Scientist: What is the starting design, and how does it sit on its target, a DUF4287 domain-containing protein from Alphaproteobacteria? These are the two chains.

Target: MFAPPCDRIGNYAENRFDHGMTDAPIKGPASYFPSIEKKYGRPIADWQGIVRAHYPAKHMELVAILKSEHGLGHGHANAIVAHALAEDKV

Starting binder: EVQLVESGGGVVQPGRSLRLSCAASGFIFKLYFMHWVRQAPGKGLEWIGNIMPSGYKEYNPSLKSLVTISRDDSTNTLYLQMNSLRAEDTAIYYCARLPTTTPLAILSRGAGSYWGKGTLVTVSS

A model of the two together, with the target as the first chain:
């Protein structure tokens, strides 16, 4: 004699769906990082090394450097710079 | 303050190998890309290559078969391995933290550019 499995499994499965569906990107600039690595073929650490090498240049100048010298799109450049400045408390 | 101190230079015979070291201090070494540059007597600066935080390396195409750049982030040390040394490899060898990854980094001066004092390598019979 078997318990009806669908009711128990179904309730549990719906809870798992809810958990998965509500996980939006959670970290402002870092949400771009997978697409950045895929598009430009470099680890984020290397881009952030380039940003740090230009300190004490400010946010907008750092973005401009990544865009003009390295061909990054604005959103991607901004994400890299914002994250590095936040980590370094600059 | 940023300090870069090269060591390992000296007199070596042609055909031998030599490894140079660069001790870095005053910054978080693992977060920065680094360069090796050399200057032969009476000549201009010659870019050897760079190494990124990821360990990815770029080399001067004319030197690529002769050199290997590596880094040890646990000891804050940059390395240059040189093989099959020739008399024309006689130079002062510099490590540097510079604001660009390209060979034009050898033109970098002023703020954001940090050069070691160099170590002399003399390849002589």
């Amino acid at each position: 004699m078997f318990a009806p499995p669908c009711d128990r499994i179904g309730n549990y499965a719906e809870n798992r769906f809810d958990h998965g569906m509500t996980d939006a990107p959670i970290k402002g600039p870092a949400s771009y990082f997978p697409s950045i690595e895929k598009k430009y073929g470099r680890p984020i650490a290397d881009w952030q090394g380039i940003v740090r090498a230009h300190y004490p240049a400010k946010h907008m100048e750092l973005v401009a450097i990544l865009k003009s010298e390295h061909g990054l799109g604005h959103g991607h450049a901004n994400a890299i710079v914002a994250h590095a400045l936040a980590e370094d408390k600059v | 303050e940023v300090q870069l101190v090269e060591s390992g230079g000296g007199v070596v015979q042609p055909g031998r190998s030599l490894r140079l070291s660069c001790a870095a201090s005053g910054f978080i070494f693992k977060l920065y890309f680094m360069h090796w540059v050399r200057q032969a007597p009476g000549k201009g600066l010659e870019w050897i290559g760079n190494i990124m935080p990821s360990g990815y390396k770029e080399y001067n195409p004319s030197l690529k078969s002769l050199v290997t750049i590596s880094r040890d982030d646990s000891t804050n040390t940059l390395y240059l391995q040189m093989n099959s040394l020739r008399a024309e490899d006689t130079a002062i060898y510099y490590c540097a933290r510079l604001p660009t990854t390209t060979p034009l980094a050898i033109l970098s001066r002023g703020a954001g550019s940090y050069w070691g004092k160099g170590t002399l390598v003399t390849v002589s019979s």

Colleague: It is a 125-residue nanobody, numbered sequentially rather than by an antibody scheme. All structures and binding changes here are computed, not measured.

The binder sits mainly against a helical stretch of the target. In CDR1, L31 rests on target R52, Y32 on R52 and A53, and F33 on G49, I50 and A53. In CDR2, M52 lies against target D46 and I50, P53 meets A45 and D46, and S54 touches P43 while hydrogen bonding to D46. In CDR3, P99 contacts target H54, and T101 contacts I50.

Scientist: Binder I28 has no stable target contact, and G112 only grazes target A53. Is I28R/G112S worth synthesizing for tighter binding?

Colleague: Likely so: predicted binding is far stronger, and this becomes the running best. R28 forms a salt bridge with target D88, and S112 hydrogen bonds to the backbone of target Y55. Either new polar link could contribute, but the pair doesn't separate them.

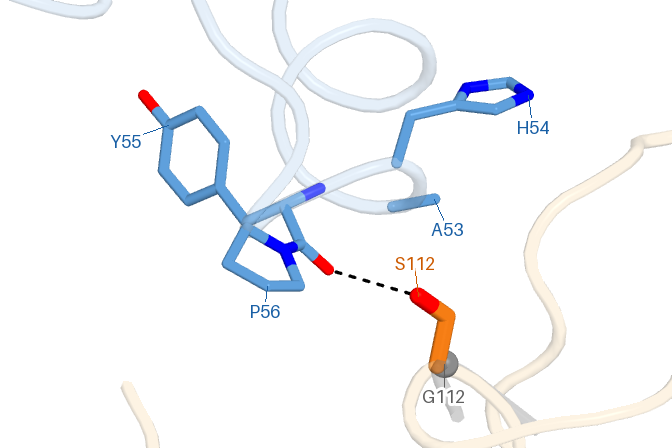
G112S is shown with the old residue in gray, the new one in orange, and target A53, H54, Y55 and P56 in blue. Each close-up shows one of several predicted models, with close polar atoms joined by dashes; the text goes by what most predictions agree on, which may be fewer bonds.

Scientist: Consider L31Y, where the leucine rests on target R52. Does it raise, lower or preserve binding?

Colleague: It preserves predicted binding, so the running best keeps leucine. Tyrosine lies against the same arginine, and its ring apparently adds little to the packing leucine already provides.

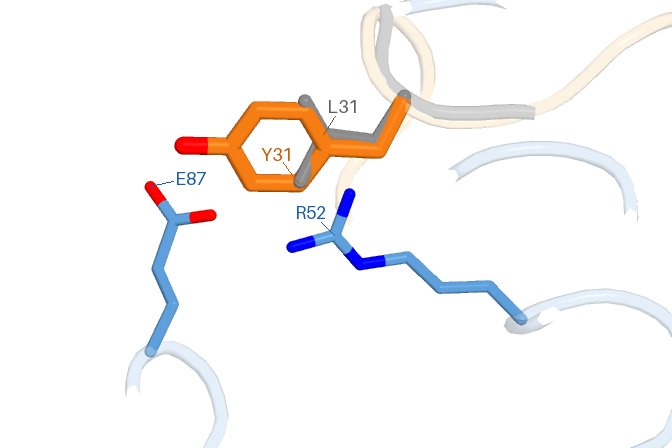
L31Y is shown with target R52 and E87.

Scientist: Binder S54 touches target P43 and hydrogen bonds to D46 through both backbone and side chain. Does S54L reduce the hold?

Colleague: Yes, the modelled hold is greatly reduced, and serine stays. The variant has no reliable pose from which to read contacts. Leucine lacks the hydroxyl that bonds to the aspartate, and its bulk may also crowd the site.

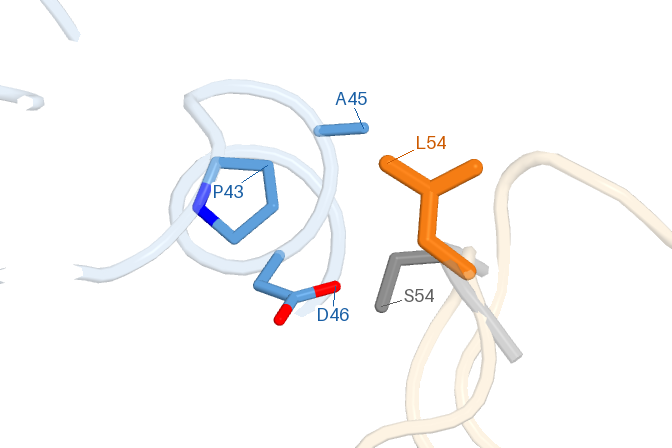
S54L is shown with target P43, A45 and D46.

Scientist: Binder M52 lies against target D46 and I50. Is M52N likely to hurt the interaction?

Colleague: Yes, it is predicted to hurt badly, so methionine remains. The binder can't be placed with confidence. A short, polar asparagine is probably a poor substitute for a flexible, nonpolar chain against isoleucine.

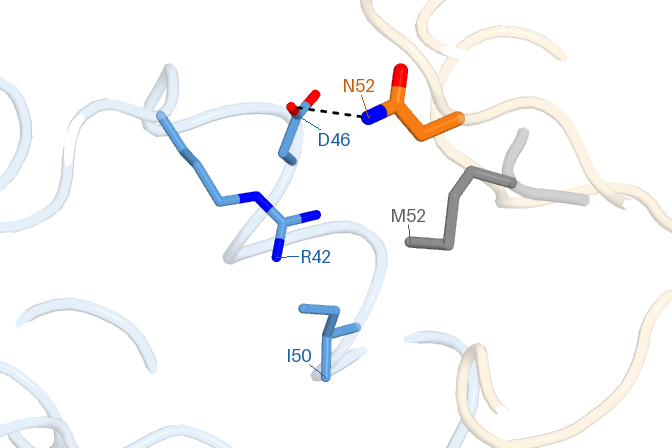
M52N is shown with target R42, D46 and I50.

Scientist: Binder L31 meets target R52, and S112 bonds to the backbone of target Y55. How does L31R/S112G affect affinity?

Colleague: Computed affinity decreases, and neither mutation is kept. R31 still touches target R52 and gains a salt bridge with D88, but it brings two positive charges together. G112 loses the hydrogen bond. Repulsion, the missing bond or both could outweigh the new bridge.

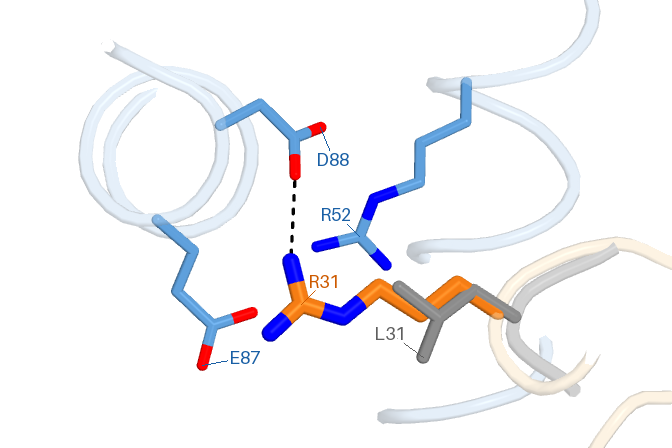
L31R is shown with target R52, E87 and D88.

Scientist: The backbone of binder P99 hydrogen bonds to target H54. Does P99E weaken or strengthen the grip?

Colleague: Neither: the predicted grip is essentially unchanged, and proline stays. E99 only brushes target A53 and H54, and the pose shifts. Binder F33 trades target A53 for D46, while binder M52 loses I50. These contacts don't explain why the changes balance.

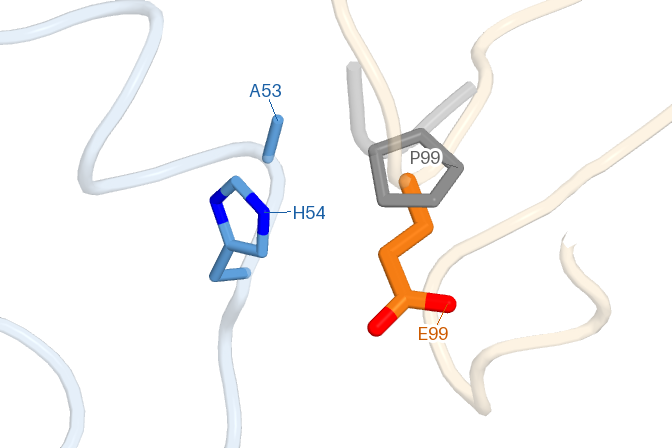
P99E is shown with target A53 and H54.

Scientist: Binder F33 covers target G49, I50 and A53. Is F33P worth making if I want tighter binding?

Colleague: Yes, predicted binding improves, and P33 joins the running best. Proline touches only target G49, so added contact isn't the explanation. Its compact ring may fit the helix more comfortably, or its restricted backbone may steady the loop.

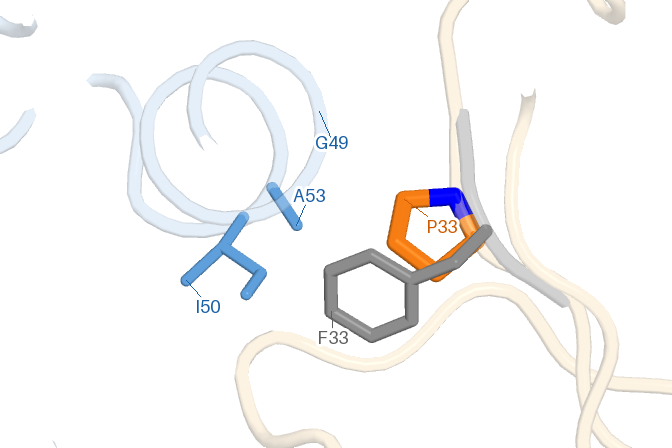
F33P is shown with target G49, I50 and A53, with the old binder laid onto the new pose.

Scientist: Take Y32R, where the tyrosine rests on target R52 and A53. Does binding rise, fall or hold?

Colleague: It falls sharply in the prediction, so tyrosine is retained. R32 touches target R52 and hydrogen bonds to its backbone, but no longer covers A53. Binder R28 also ends up near that target arginine, and P99 loses its packing against target H54. Losing the aromatic ring probably matters, and charge repulsion may add to the cost.

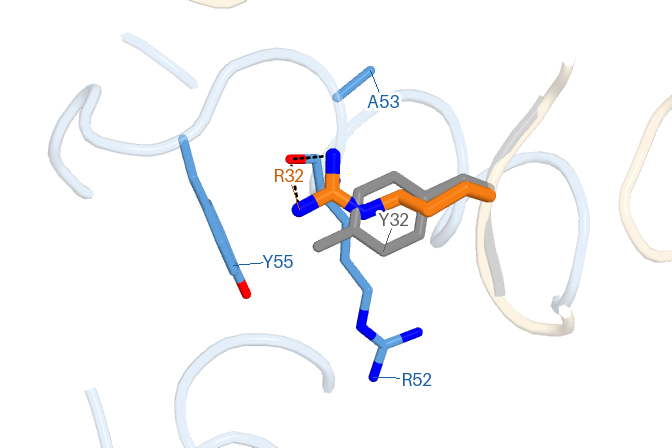
Y32R is shown with target R52, A53 and Y55.

Scientist: Binder K57 makes no lasting contact with the target. Does K57T loosen the hold?

Colleague: No, the modelled hold is about the same, and lysine stays. Threonine makes no lasting contact either, which likely explains why the lost charge matters so little.

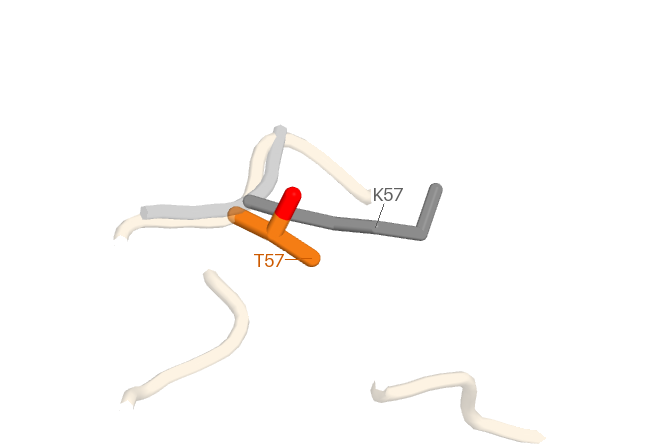
K57T is shown with no target residue close enough to be drawn.

Scientist: Back at binder S54, which touches target P43 and bonds to D46, would S54N harm the interaction?

Colleague: Yes, severe harm is predicted, with no dependable pose, so serine remains. Asparagine can form hydrogen bonds, yet it fares poorly, as leucine does. That suggests polarity isn't enough, and that the site needs serine's small size and hydroxyl placement.

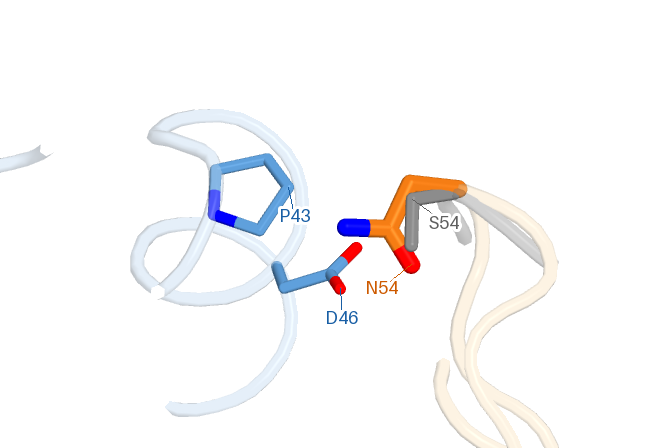
S54N is shown with target P43 and D46, with the variant laid onto the earlier design's pose.

Scientist: Binder Y56 only skims target D46. What does Y56F do to affinity?

Colleague: It has no discernible effect on computed affinity, and the running best stands. Phenylalanine skims the same aspartate, so the tyrosine hydroxyl appears to contribute little.

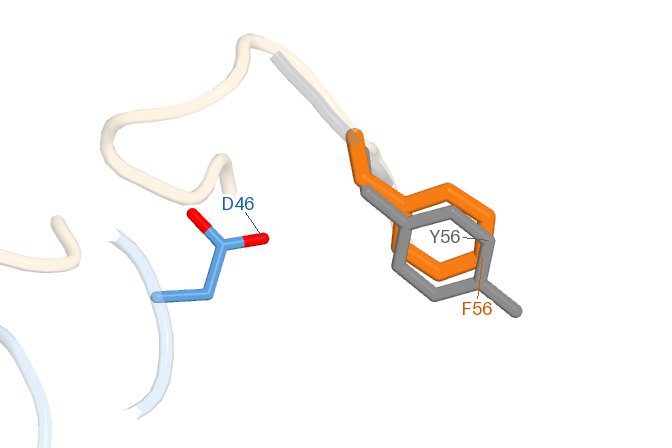
Y56F is shown with target D46.

Scientist: In the running best, R28 now lacks a steady target contact, while P53 sits against target A45 and D46. Does R28T/P53H strengthen or weaken the grip?

Colleague: It greatly weakens the predicted grip and isn't carried forward. No trustworthy pose emerges. Histidine might crowd the helix or alter the turn that proline shapes, but the loss can't be assigned to either mutation alone.

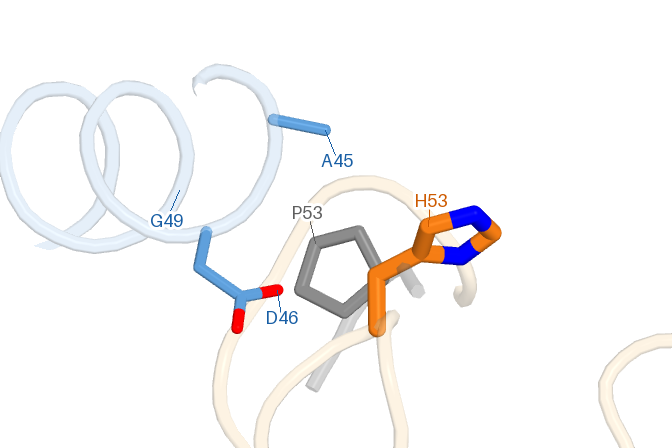
P53H is shown with target A45, D46 and G49.

Scientist: With binder R28 lacking a stable partner and L31 resting on target R52, is R28Q/L31S worth synthesizing?

Colleague: No, it is expected to bind worse, so both mutations are dropped. Q28 has no stable partner either, and S31 only grazes target G49 and R52. Serine may be too short to replace leucine's packing, though removing the charge at binder position 28 could also matter.

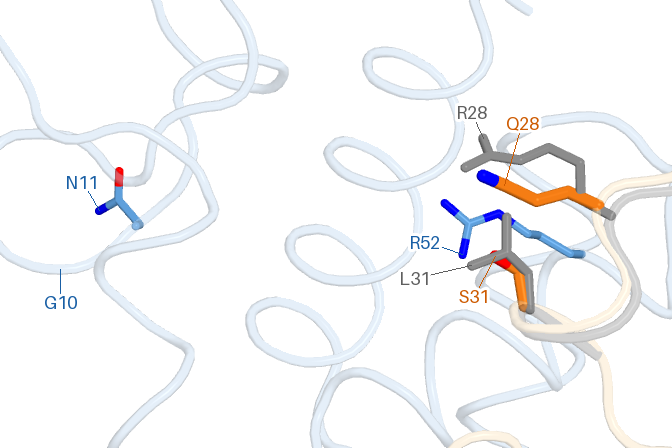
R28Q/L31S is shown with target G10, N11 and R52.

Scientist: Consider Y32T, again replacing the ring against target R52 and A53. Is binding raised, lowered or preserved?

Colleague: Predicted binding is much lower, and tyrosine stays. T32 makes no sustained contact, and binder R28 again comes near the like charge of target R52. Since both a long, charged replacement and a short, neutral one do badly, the ring's broad packing surface is probably what counts.

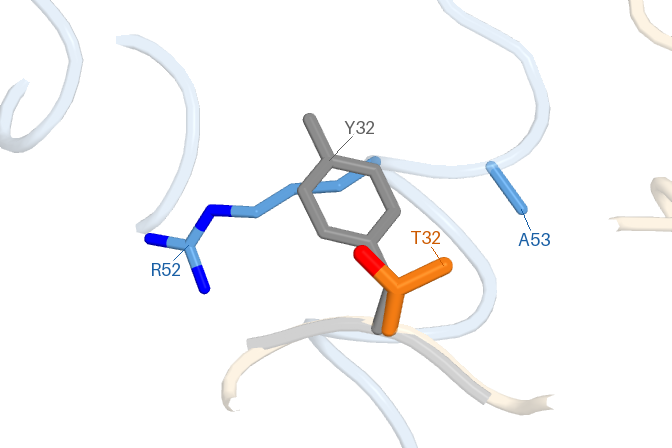
Y32T is shown with target R52 and A53.

Scientist: Does M52R, replacing the binder methionine against target D46 and I50, reduce the hold?

Colleague: Yes, the computed hold drops steeply, so methionine is kept. Arginine could in principle pair with the aspartate, but there is no reliable pose to support that. As with asparagine, a polar group seems unsuited to the spot beside target I50.

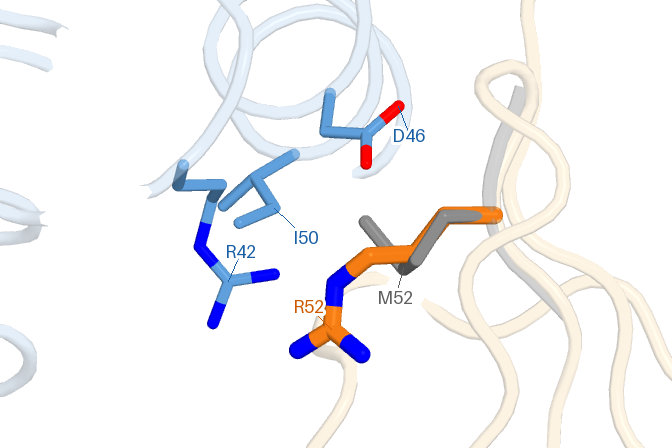
M52R is shown with target R42, D46 and I50, with the variant laid onto the earlier design's pose.

Scientist: Binder T100 makes only glancing contact with target E69. Is T100G likely to hurt?

Colleague: No, it is predicted to help, and G100 enters the running best. Glycine itself only brushes target H54, but binder A111 now rests on target P56, and S112 gains a hydrogen bond to the H54 backbone. Meanwhile, binder S54 loses target P43, and P99 loses its backbone bond to H54. Glycine's flexibility may let CDR3 settle more favorably.

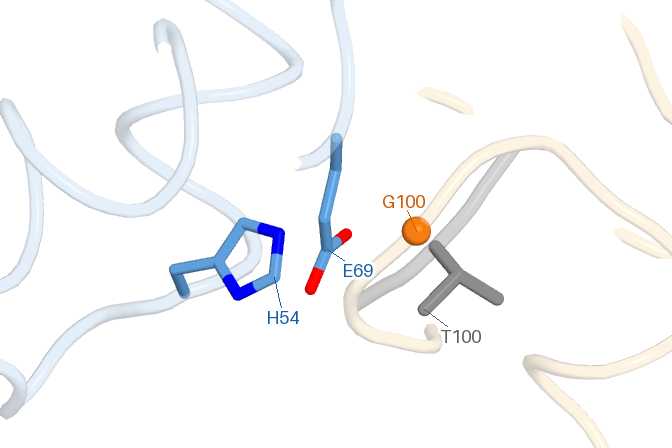
T100G is shown with target H54 and E69.

Scientist: Binder P33 touches target G49, and M52 lies on target D46 and I50. What is the effect of P33Y/M52F on affinity?

Colleague: Modelled affinity decreases, so the running best is unchanged. Y33 covers target G49, I50 and A53, while F52 keeps methionine's partners. Binder S54 regains target P43, Y56 meets target R42, and P99 recovers its bond to H54. However, binder A111 leaves target P56, and S112 loses its bond to H54. The two rings may displace CDR3, though neither can be blamed individually.

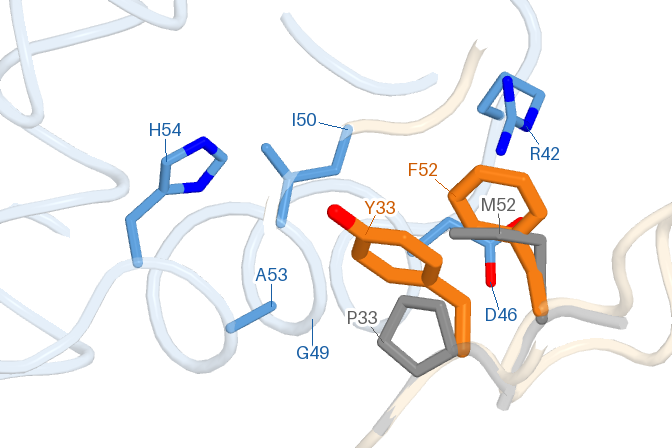
P33Y/M52F is shown with target R42, D46, G49, I50, A53 and H54.

Scientist: Binder L31 still rests on target R52. Does L31H weaken or strengthen the grip?

Colleague: Neither, according to the prediction, and leucine stays. Histidine lies against the same arginine, as tyrosine does, suggesting that several sizeable side chains can supply this contact.

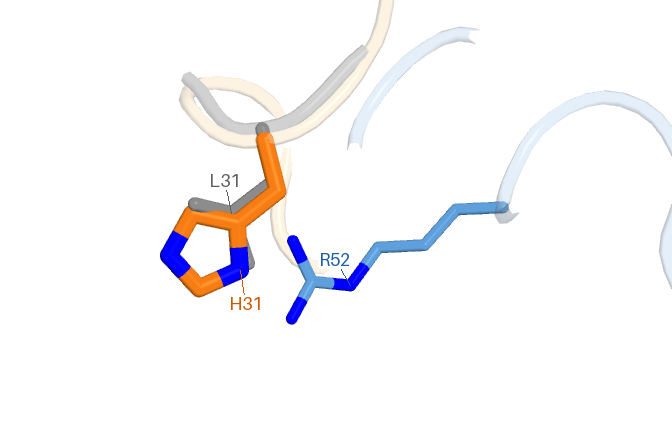
L31H is shown with target R52.

Scientist: Which design comes out best overall?

Colleague: The one carrying I28R/F33P/T100G/G112S. It is predicted to bind far better than the start, and its interface is modelled with confidence.

Final binder: EVQLVESGGGVVQPGRSLRLSCAASGFRFKLYPMHWVRQAPGKGLEWIGNIMPSGYKEYNPSLKSLVTISRDDSTNTLYLQMNSLRAEDTAIYYCARLPGTTPLAILSRGASSYWGKGTLVTVSS

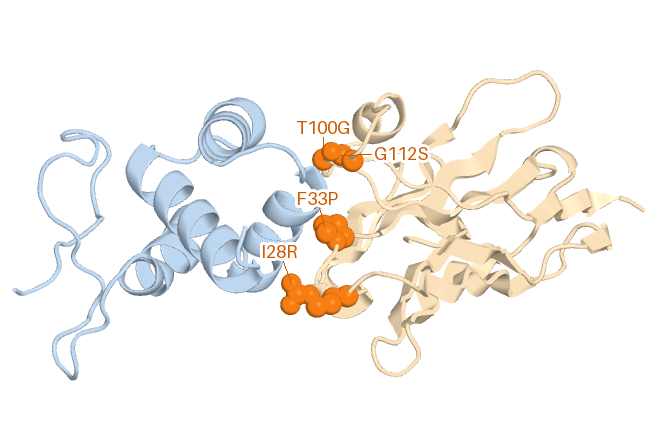
The whole final complex is shown with the target in pale blue, the binder in pale orange, and side chains that differ from the start as orange spheres.

Scientist: So what does this target want from a binder?

Colleague: The predictions favor a close fit along the helix from target A45 to H54. On the binder, that means a small hydroxyl side chain at 54 for target D46, nonpolar methionine at 52 for I50, and tyrosine's ring at 32 for R52 and A53. Proline is favored over phenylalanine at 33. P53 is prudent to keep, although its replacement appears only in a pair.

In CDR3, they favor glycine at 100, with A111 against target P56, S112 bonding to the H54 and Y55 backbone, and T101 against I50 and H70. The benefits of binder S112 and R28 aren't isolated, and R28's salt bridge doesn't persist. Binder position 31 accepts leucine, tyrosine or histidine, while Y56F, K57T and P99E make little predicted difference.

The predictions argue against larger side chains at binder position 54, polar or charged ones at 52, and removing the ring at 32. They also suggest caution with paired aromatics at 33 and 52, and with positive charge close to target R52.